A tyrosine in a loop of Protein S100 lies at the heart of the site this antibody Fv is modelled against, with a helix alongside. All structures and changes in binding described here are predictions, not measurements.

Target: MLTELETAINSLIDVYHKYSLEKGNYHALYRDDLKKLLETECPRYMKKKDADTWFNELDVNSDGAINFEEFLILVIKVGVATHEDIHRE

Starting design: VH: EVQLVQSGAEVKKPGESLKISCKGSGYSSRYILMGWVRQMPGKGLEWMGLIVLHHDYTRYSPSFQGQVTISADKSITTAYLQWSSLKASDTAMYYCARPGPSSEDGDDILWGQGTLVTVSS VL: DIVMTQTPLSSPVTLGQPASISCRSSQSSDNSDGNLGPSWLQQRPGQPPRLLIYEISKRASGVPDRFSGSGAGTDFTLKISRVEAEDVGVYYCMQVYQLLRTFGGGTKVEIK

Predicted starting complex, target first:
């Protein structure tokens, strides 16, 4: 039986793999994969920063692909922004 | 450890049906892309198609579209390759394959041991 | 469909001598980051294939340094600097530009 946190983490893993099971390394997001992910999953929170800028910031090890750890950096930034938004009202 | 275990060798006659299996084992993988590769005797590798279990859809290479059925049972992490009517030209080794469990070797693929299918009168 | 054309078909080699295998893709990768390039697989007799090289030139874990990959655009090469008895088998290039991969026709390396 999964806890609520475990369920949320599995959902994040599911989103990542929805876009990474494609070309090259099946467990990596290439630049165009990240673009699709951002446009579909994060349209509201990413309008100020384009996909290429996000890719360059998230690709911490500069290997041309986003691993799951680097994807979690995106999740942190979106999560903080979302949390702030629910408190503005 | 992650393994792919395929069903045993088959000897069949033309016109018979067949379903062979490939079972993943050794952990709780949630992201199953299972593909099938044919190797005819003395010939090279041919990617037949794949199934993405998490998303419940299949993709076939053009030369195999309509010739075989790829399916899966994600509750037991098993993929299937199925013929409704075998031909002698279906005699081959069939491998299942999936992405490796780690990204350390980039494009690594985990292979099953192979299932030899022999179709002869 | 991306076609991978592999030459030669057969490469008989004297022990300790080099071998070189060529692979041409019908389509280049449109990836400015340079990390989408073909893989090379080895299939020893009676065994499933195994990964040797990925991303054109990166050796997979446990692969001896006598194996090297190179290339750019549509032309790629696998080299074995000094062929050993355990290197007998068939070698395949594989495109990874699409979800559904394609293989080259294979090159049989054998000791003469």
């Amino acid at each position: 039986m999964l806890t609520e946190l475990e369920t949320a983490i599995n959902s994040l893993i599911d989103v990542y793999h929805k876009y990474s099971l494609e070309k090259g390394n099946y467990h990596a997001l290439y630049r165009d994969d990240l673009k699709k992910l951002l446009e579909t999953e994060c349209p509201r929170y990413m309008k100020k920063k384009d996909a290429d800028t996000w890719f360059n910031e998230l690709d911490v090890n500069s290997d041309g692909a986003i691993n799951f750890e680097e994807f979690l950096i995106l999740v942190i930034k979106v999560g903080v922004a979302t949390h702030e938004d629910i408190h503005r009202e | 450890e992650v393994q792919l275990v395929q069903s045993g060798a088959e000897v069949k006659k033309p016109g018979e049906s067949l379903k062979i299996s490939c079972k993943g084992s050794g952990y709780s993988s949630r992201y199953i892309l299972m593909g099938w590769v044919r190797q005819m005797p003395g010939k090279g590798l041919e990617w037949m198609g794949l199934i993405v279990l998490h998303h419940d859809y299949t993709r076939y290479s053009p030369s195999f579209q309509g010739q075989v059925t790829i399916s899966a049972d994600k509750s037991i992490t098993t993929a299937y390759l199925q013929w409704s009517s075998l031909k002698a030209s279906d005699t081959a080794m069939y491998y299942c394959a999936r992405p490796g469990p780690s990204s350390e070797d980039g494009d690594d693929i985990l292979w099953g041991q192979g299932t030899l299918v022999t179709v002869s009168s | 469909d991306i076609v991978m054309t592999q030459t030669p078909l057969s490469s008989p080699v004297t022990l300790g001598q080099p071998a070189s295998i060529s692979c041409r893709s019908s389509q280049s990768s449109d990836n400015s980051d340079g990390n989408l390039g073909p893989s090379w697989l080895q299939q020893r007799p009676g065994q499933p294939p195994r990964l040797l090289i990925y991303e054109i030139s990166k050796r997979a874990s446990g692969v001896p340094d006598r194996f090297s990959g190179s290339g750019a655009g549509t032309d790629f090469t696998l080299k074995i600097s000094r062929v050993e008895a355990e290197d007998v088998g068939v070698y395949y290039c594989m495109q990874v530009y699409q979800l559904l991969r394609t293989f080259g026709g294979g090159t049989k390396v054998e000791i003469k």

Numbering is sequential along each chain. Binder residues are marked heavy or light; all others belong to the target.

## Candidate 1

Q: Heavy Pro99 in CDR-H3 rests against Tyr26 and His27. Light Arg101 in CDR-L3 hydrogen-bonds to Tyr26 and the backbone of Glu22 and Gly24. How does heavy P99M + light R101N alter recognition?

A: Predicted recognition worsens, and no reliable pose emerges. Asparagine is probably too short to replace arginine's bonds, though either mutation could be responsible.

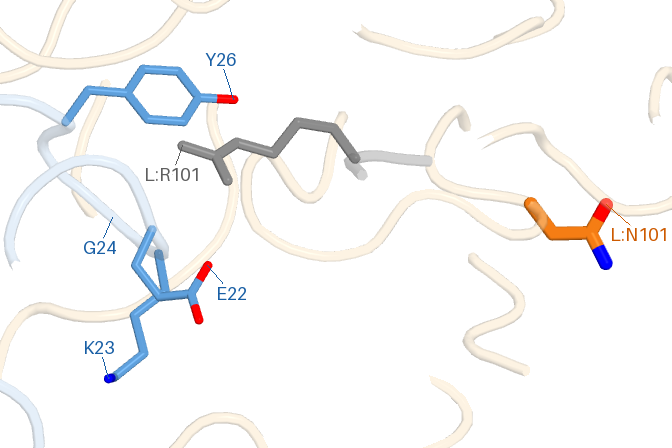
Light R101N is laid onto the earlier pose near target Glu22, Gly24 and Tyr26 (old side chain gray, new orange, target blue). Here and below, any dashes link polar atoms that lie close in one sampled model; a bond that most other predictions lack is treated as absent in the text.

## Candidate 2

Q: Light Asn35 in CDR-L1 touches Tyr30 and bonds to the backbone of Asp63 and Gly64, while light Arg101 holds the Tyr26 loop. Does light N35Y + light R101Y give better affinity?

A: No, predicted affinity is poorer. The pose is uncertain, but bulky rings may fit these polar contacts badly.

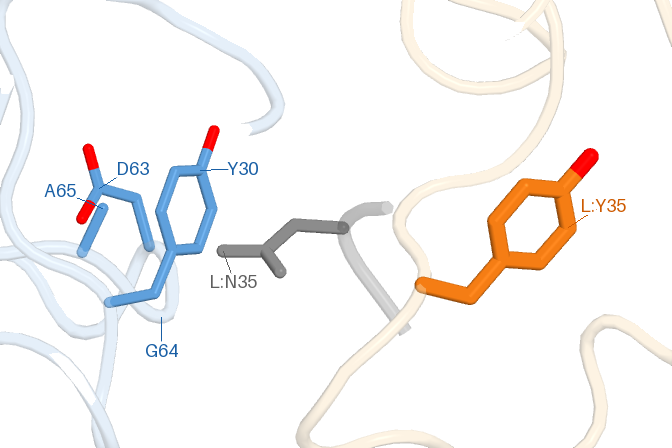
Light N35Y is overlaid on the earlier pose beside target Tyr30, Asp63 and Gly64.

## Candidate 3

Q: Heavy Asp107 in CDR-H3 touches Gly24 and bonds to the Asn25 backbone. Light Leu99 in CDR-L3 meets Glu22 and Tyr26. Does heavy D107Y + light L99F improve recognition?

A: Yes, modelled recognition improves, and this becomes the working design. Heavy Tyr107 keeps the backbone bond, covers Asn25 and hydrogen-bonds to Tyr30. Light Phe99 adds contact with Leu21 and a backbone bond to Glu22, which also gains a salt bridge with heavy Arg59. Both rings plausibly cover the loop better, but their contributions cannot be separated.

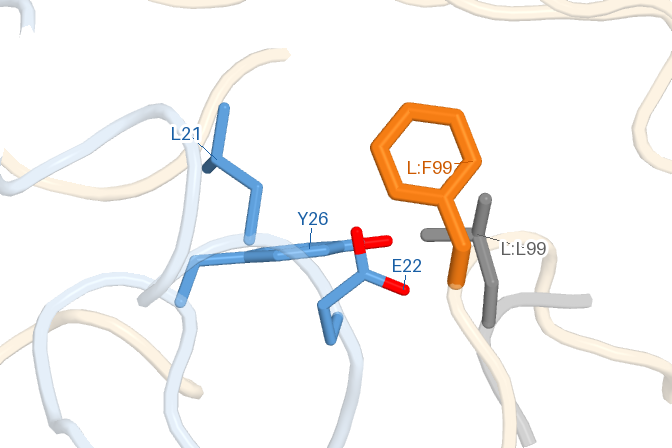
Light L99F is shown with target Leu21, Glu22 and Tyr26.

## Candidate 4

Q: Heavy Arg59 in CDR-H2 pairs with Glu22, and light Val96 in CDR-L3 lies against Gly24, bonded backbone to backbone. Does heavy R59N + light V96E undermine the working design?

A: Yes, severely in the prediction, leaving no dependable pose. Asparagine cannot form the salt bridge, and glutamate may bury a charge against Gly24.

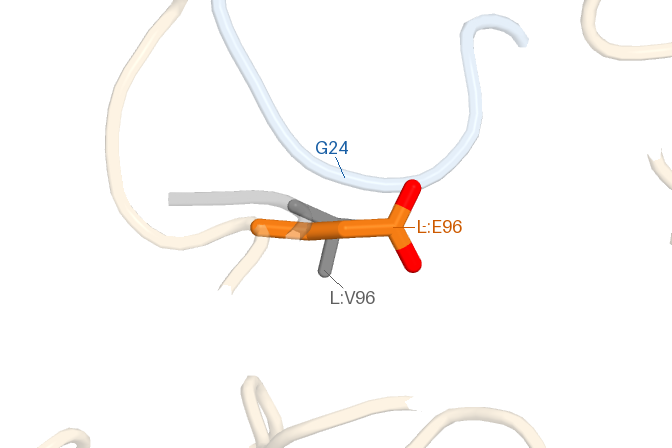
Light V96E appears beside target Gly24.

## Candidate 5

Q: Heavy Ile32 in CDR-H1 has no consistent target contact, and light Gln98 in CDR-L3 grazes Glu22 and Lys23. Tighter or looser binding after heavy I32V + light Q98W?

A: Much looser, as computed, with the pose unresolved. The sparse original contacts do not explain the loss.

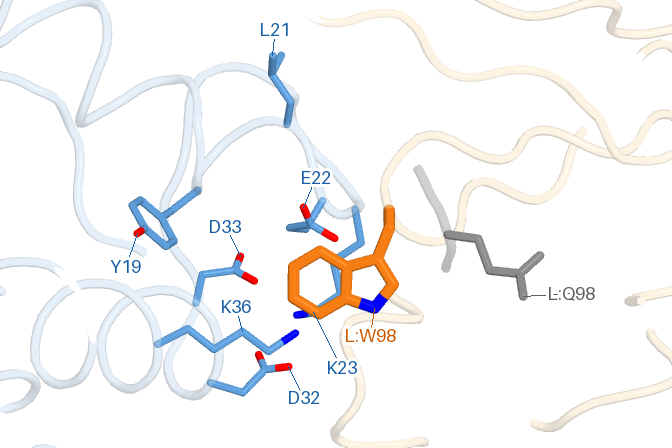
Light Q98W is laid onto the earlier pose near target Leu21, Glu22 and Lys23.

## Candidate 6

Q: Light Leu36 in CDR-L1 leans on Lys23 and Tyr30, while light Gln98 skims Glu22 and Lys23. How does light L36T + light Q98L alter recognition?

A: Predicted recognition worsens sharply, without a trustworthy pose. Threonine may be too small to reach leucine's partners, or the glutamine may support its own loop.

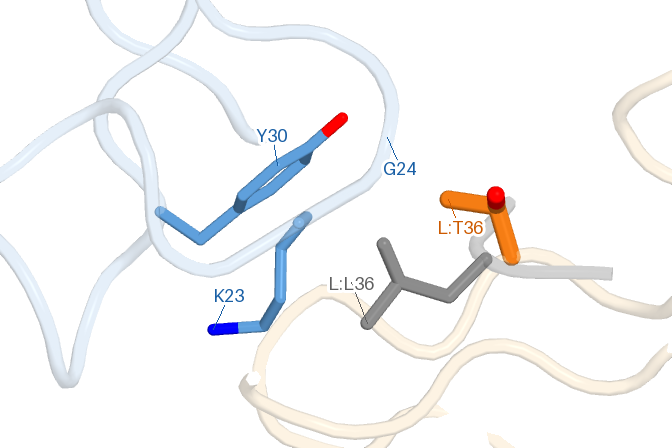
Light L36T is shown with target Lys23, Gly24 and Tyr30.

## Candidate 7

Q: Does light L36Y alone, replacing that same leucine against Lys23 and Tyr30, give better affinity?

A: No, predicted affinity is about equal, so leucine stays. Tyrosine keeps both contacts and adds Gly24, suggesting room for a ring but little reward.

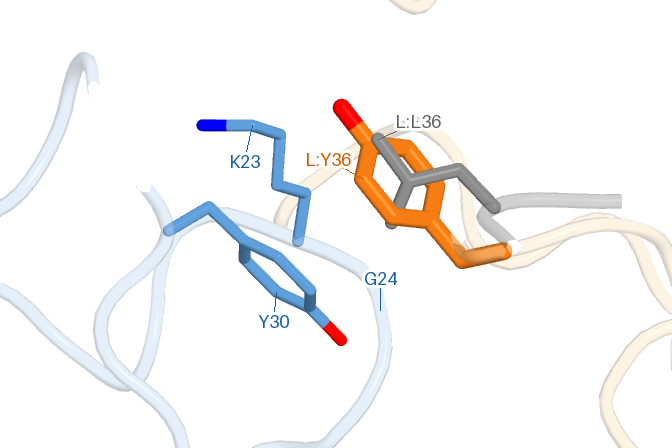
Light L36Y appears with target Lys23, Gly24 and Tyr30.

## Candidate 8

Q: Heavy Leu33 in CDR-H1 sits against Leu21 and Tyr26, and heavy Tyr107 engages Gly24, Asn25 and Tyr30. Does heavy L33H + heavy Y107H improve recognition?

A: No, modelled recognition is essentially unaffected, and neither mutation is kept. Heavy His33 touches His17 and Leu21, while heavy His107 retains only packing with Asn25. New packing may offset the lost hydrogen bonds.

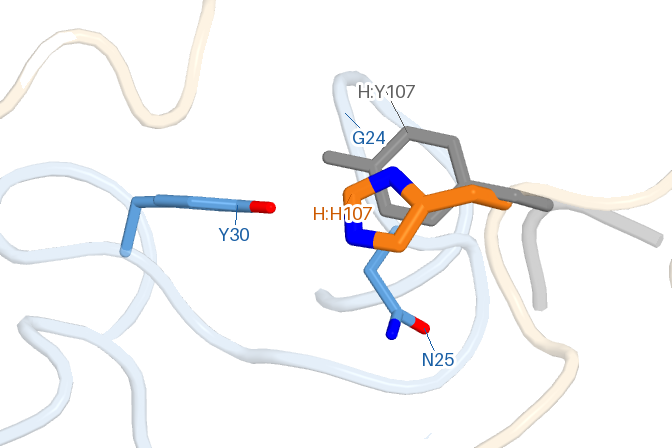
Heavy Y107H is shown beside target Gly24, Asn25 and Tyr30.

## Candidate 9

Q: Heavy Gly106 in CDR-H3 bonds through its backbone to Asn25 and Tyr26, and light Phe99 covers Leu21 and Glu22. Does heavy G106L + light F99R undermine the working design?

A: Yes, predicted binding weakens, and no clear pose results. Leucine may crowd a close backbone approach, and arginine may suit the nonpolar Leu21 poorly.

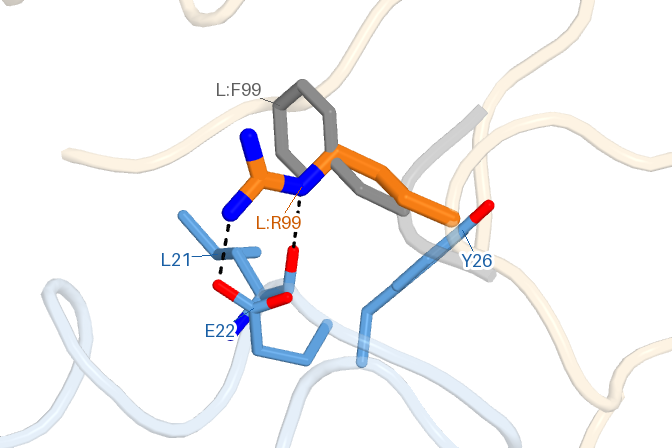
Light F99R appears near target Leu21, Glu22 and Tyr26.

## Candidate 10

Q: Heavy Tyr107 bonds to Asn25 and Tyr30, while light Gln98 only brushes the target. Tighter or looser after heavy Y107L + light Q98N?

A: Far looser, by prediction, with no settled pose. Leucine cannot make tyrosine's side-chain bonds. However, all three candidates replacing light Gln98 fare very badly, so that mutation may matter too.

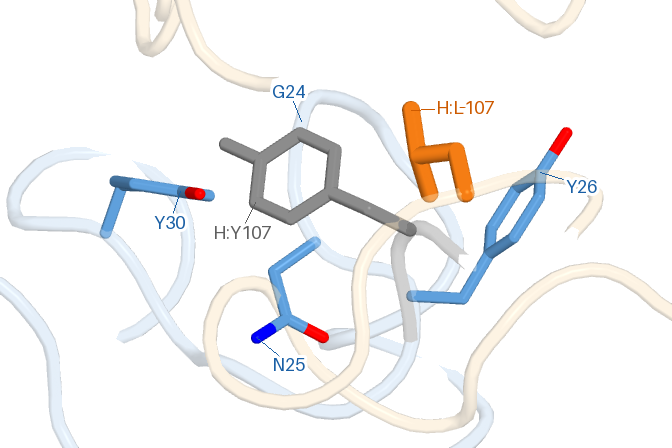
Heavy Y107L is overlaid on the earlier pose with target Gly24, Asn25, Tyr26 and Tyr30.

## Candidate 11

Q: Heavy Leu50 in CDR-H2 scarcely reaches Tyr26, and heavy Ser103 in CDR-H3 grazes Asn25 and His27. How does heavy L50M + heavy S103N alter recognition?

A: Predicted recognition improves, and both join the working design. Heavy Met50 settles against Tyr26, and the heavy Asn103 backbone bonds to Asn25. A closer fit to the loop seems to outweigh losing salt bridges to Glu22 and Arg31.

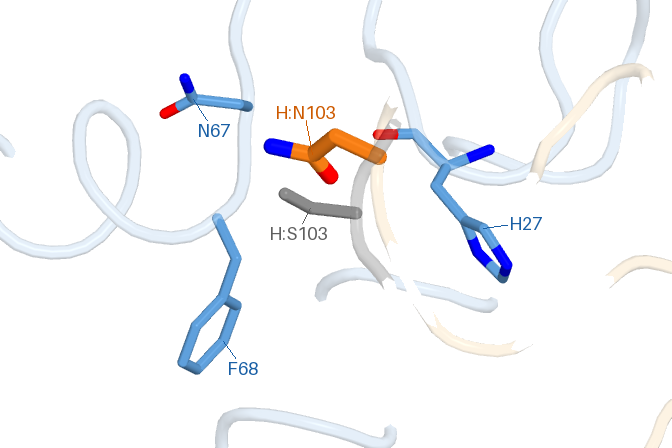
Heavy S103N is shown with target His27, Asn67 and Phe68.

## Candidate 12

Q: Heavy Pro101 in CDR-H3 makes only glancing contact with His27. Does heavy P101L give better affinity?

A: Yes, predicted affinity is far better, and the mutation is kept. Leucine itself still hardly meets His27, but heavy Asn103 now bonds to that residue's backbone, and heavy Tyr31 gains contact with His17 and Leu21. Heavy Met50 and heavy Gly106 lose contacts with Tyr26. The benefit is probably indirect, with removal of proline's rigid ring letting CDR-H3 resettle.

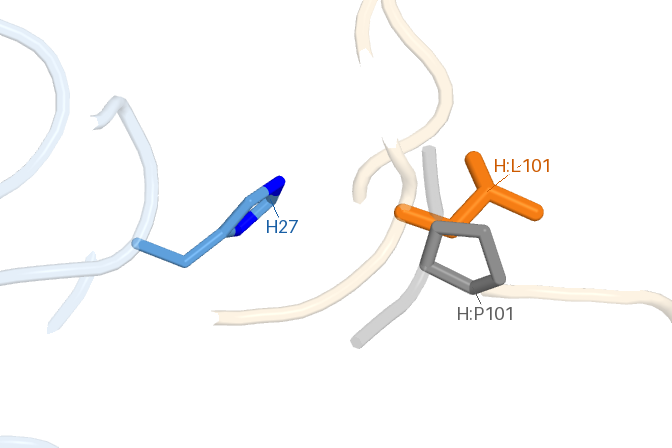
Heavy P101L appears beside target His27.

## Candidate 13

Q: Heavy Tyr107 bonds to Asn25 and Tyr30, and light Phe99 now lies against Leu21 and Tyr26. Does heavy Y107I + light F99M improve recognition?

A: No, modelled recognition worsens. Heavy Ile107 keeps the packing but neither hydrogen bond. Light Met99 preserves its backbone bonds but trades packing with Tyr26 for Glu22. Losing either ring could account for the decline.

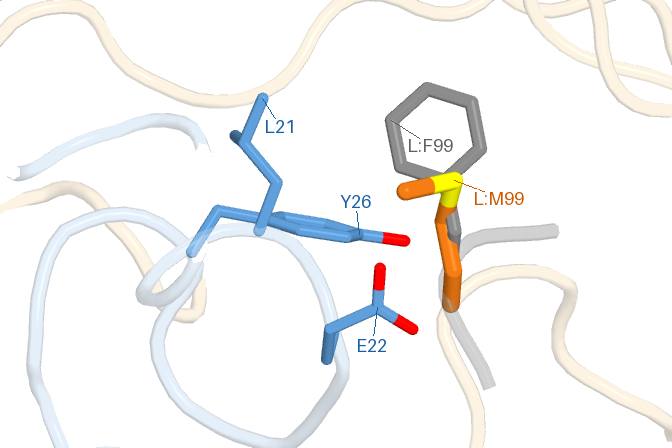
Light F99M is shown with target Leu21, Glu22 and Tyr26.

## Candidate 14

Q: Heavy Leu33 contacts Leu21 and Tyr26, while heavy Tyr107 covers Gly24 and Asn25. Does heavy L33Q + heavy Y107D undermine the working design?

A: Yes, computed binding falls steeply. Heavy Gln33 makes only faint contacts, heavy Asp107 keeps just the Asn25 backbone bond, and heavy Arg30 and heavy Tyr31 lose their polar links to Asp14. Reduced packing may unsettle the neighbouring helix contacts.

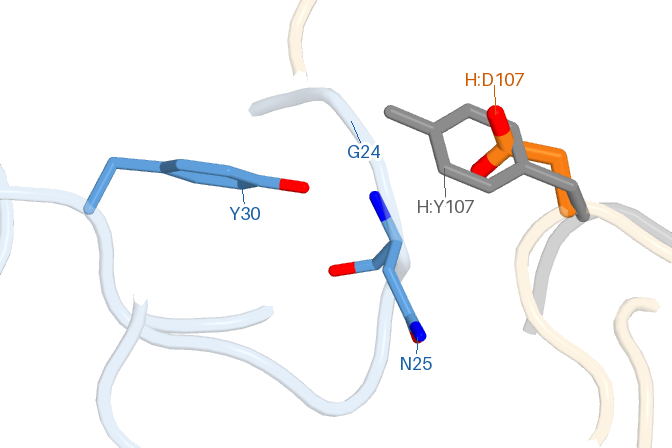
Heavy Y107D appears with target Gly24, Asn25 and Tyr30.

## Candidate 15

Q: Tighter or looser after heavy L33R alone, which replaces the leucine touching Leu21 and Tyr26?

A: Much looser, as predicted. Arginine keeps Tyr26 and bonds to His27 but gives up Leu21, and heavy Tyr107 loses its Asn25 bond. A long, charged side chain seems ill suited to a spot that accepts leucine or, in one pairing, histidine.

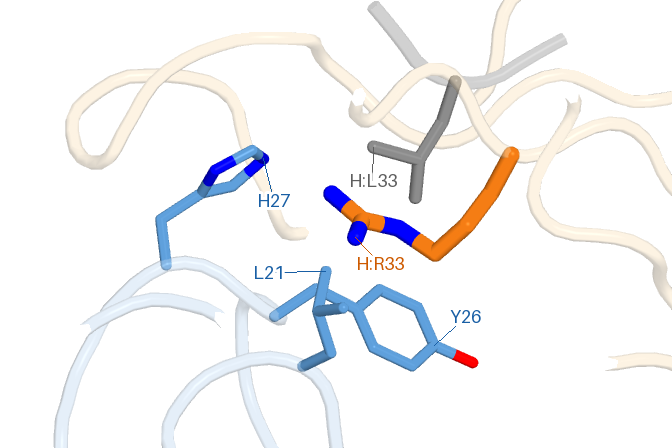
Heavy L33R is shown near target Leu21, Tyr26 and His27.

## What the target wants

The best design is candidate 12, carrying heavy L50M + P101L + S103N + D107Y and light L99F. It is predicted to bind far better than the start, with a confidently modelled interface.

Final design: VH: EVQLVQSGAEVKKPGESLKISCKGSGYSSRYILMGWVRQMPGKGLEWMGMIVLHHDYTRYSPSFQGQVTISADKSITTAYLQWSSLKASDTAMYYCARPGLSNEDGYDILWGQGTLVTVSS VL: DIVMTQTPLSSPVTLGQPASISCRSSQSSDNSDGNLGPSWLQQRPGQPPRLLIYEISKRASGVPDRFSGSGAGTDFTLKISRVEAEDVGVYYCMQVYQFLRTFGGGTKVEIK

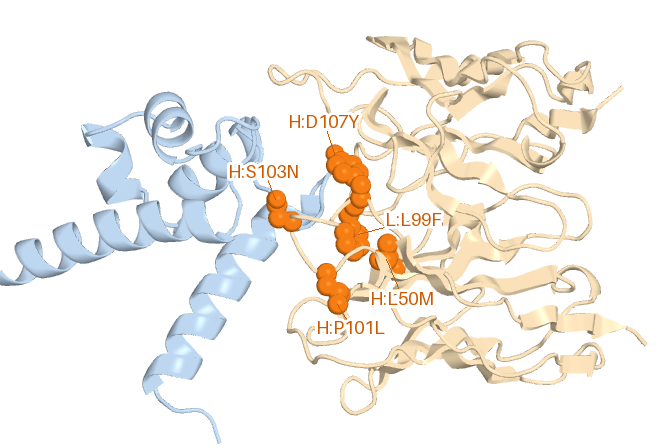
The final complex shows the target in pale blue, the binder in pale orange and the mutated side chains as orange spheres.

The predictions favor a binder that hydrogen-bonds to the target backbone from Glu22 to His27 and surrounds Leu21 and Tyr26 with nonpolar surface. Aromatic rings suit heavy 107 and light 99, and leucine suits heavy 33 and light 36. Light Val96 fits against Gly24, while light Arg101 and heavy Asn103 supply polar side chains for the loop. Heavy Arg30 and heavy Tyr31 hold Asp14 on the helix. The clearest single gain comes from leucine replacing proline at heavy 101.

The predictions disfavor arginine at heavy 33. Less certainly, because these mutations come in pairs, they also disfavor charge at light 96 or 99, aliphatic side chains at heavy 107, and replacing heavy Gly106, light Gln98 or light Arg101.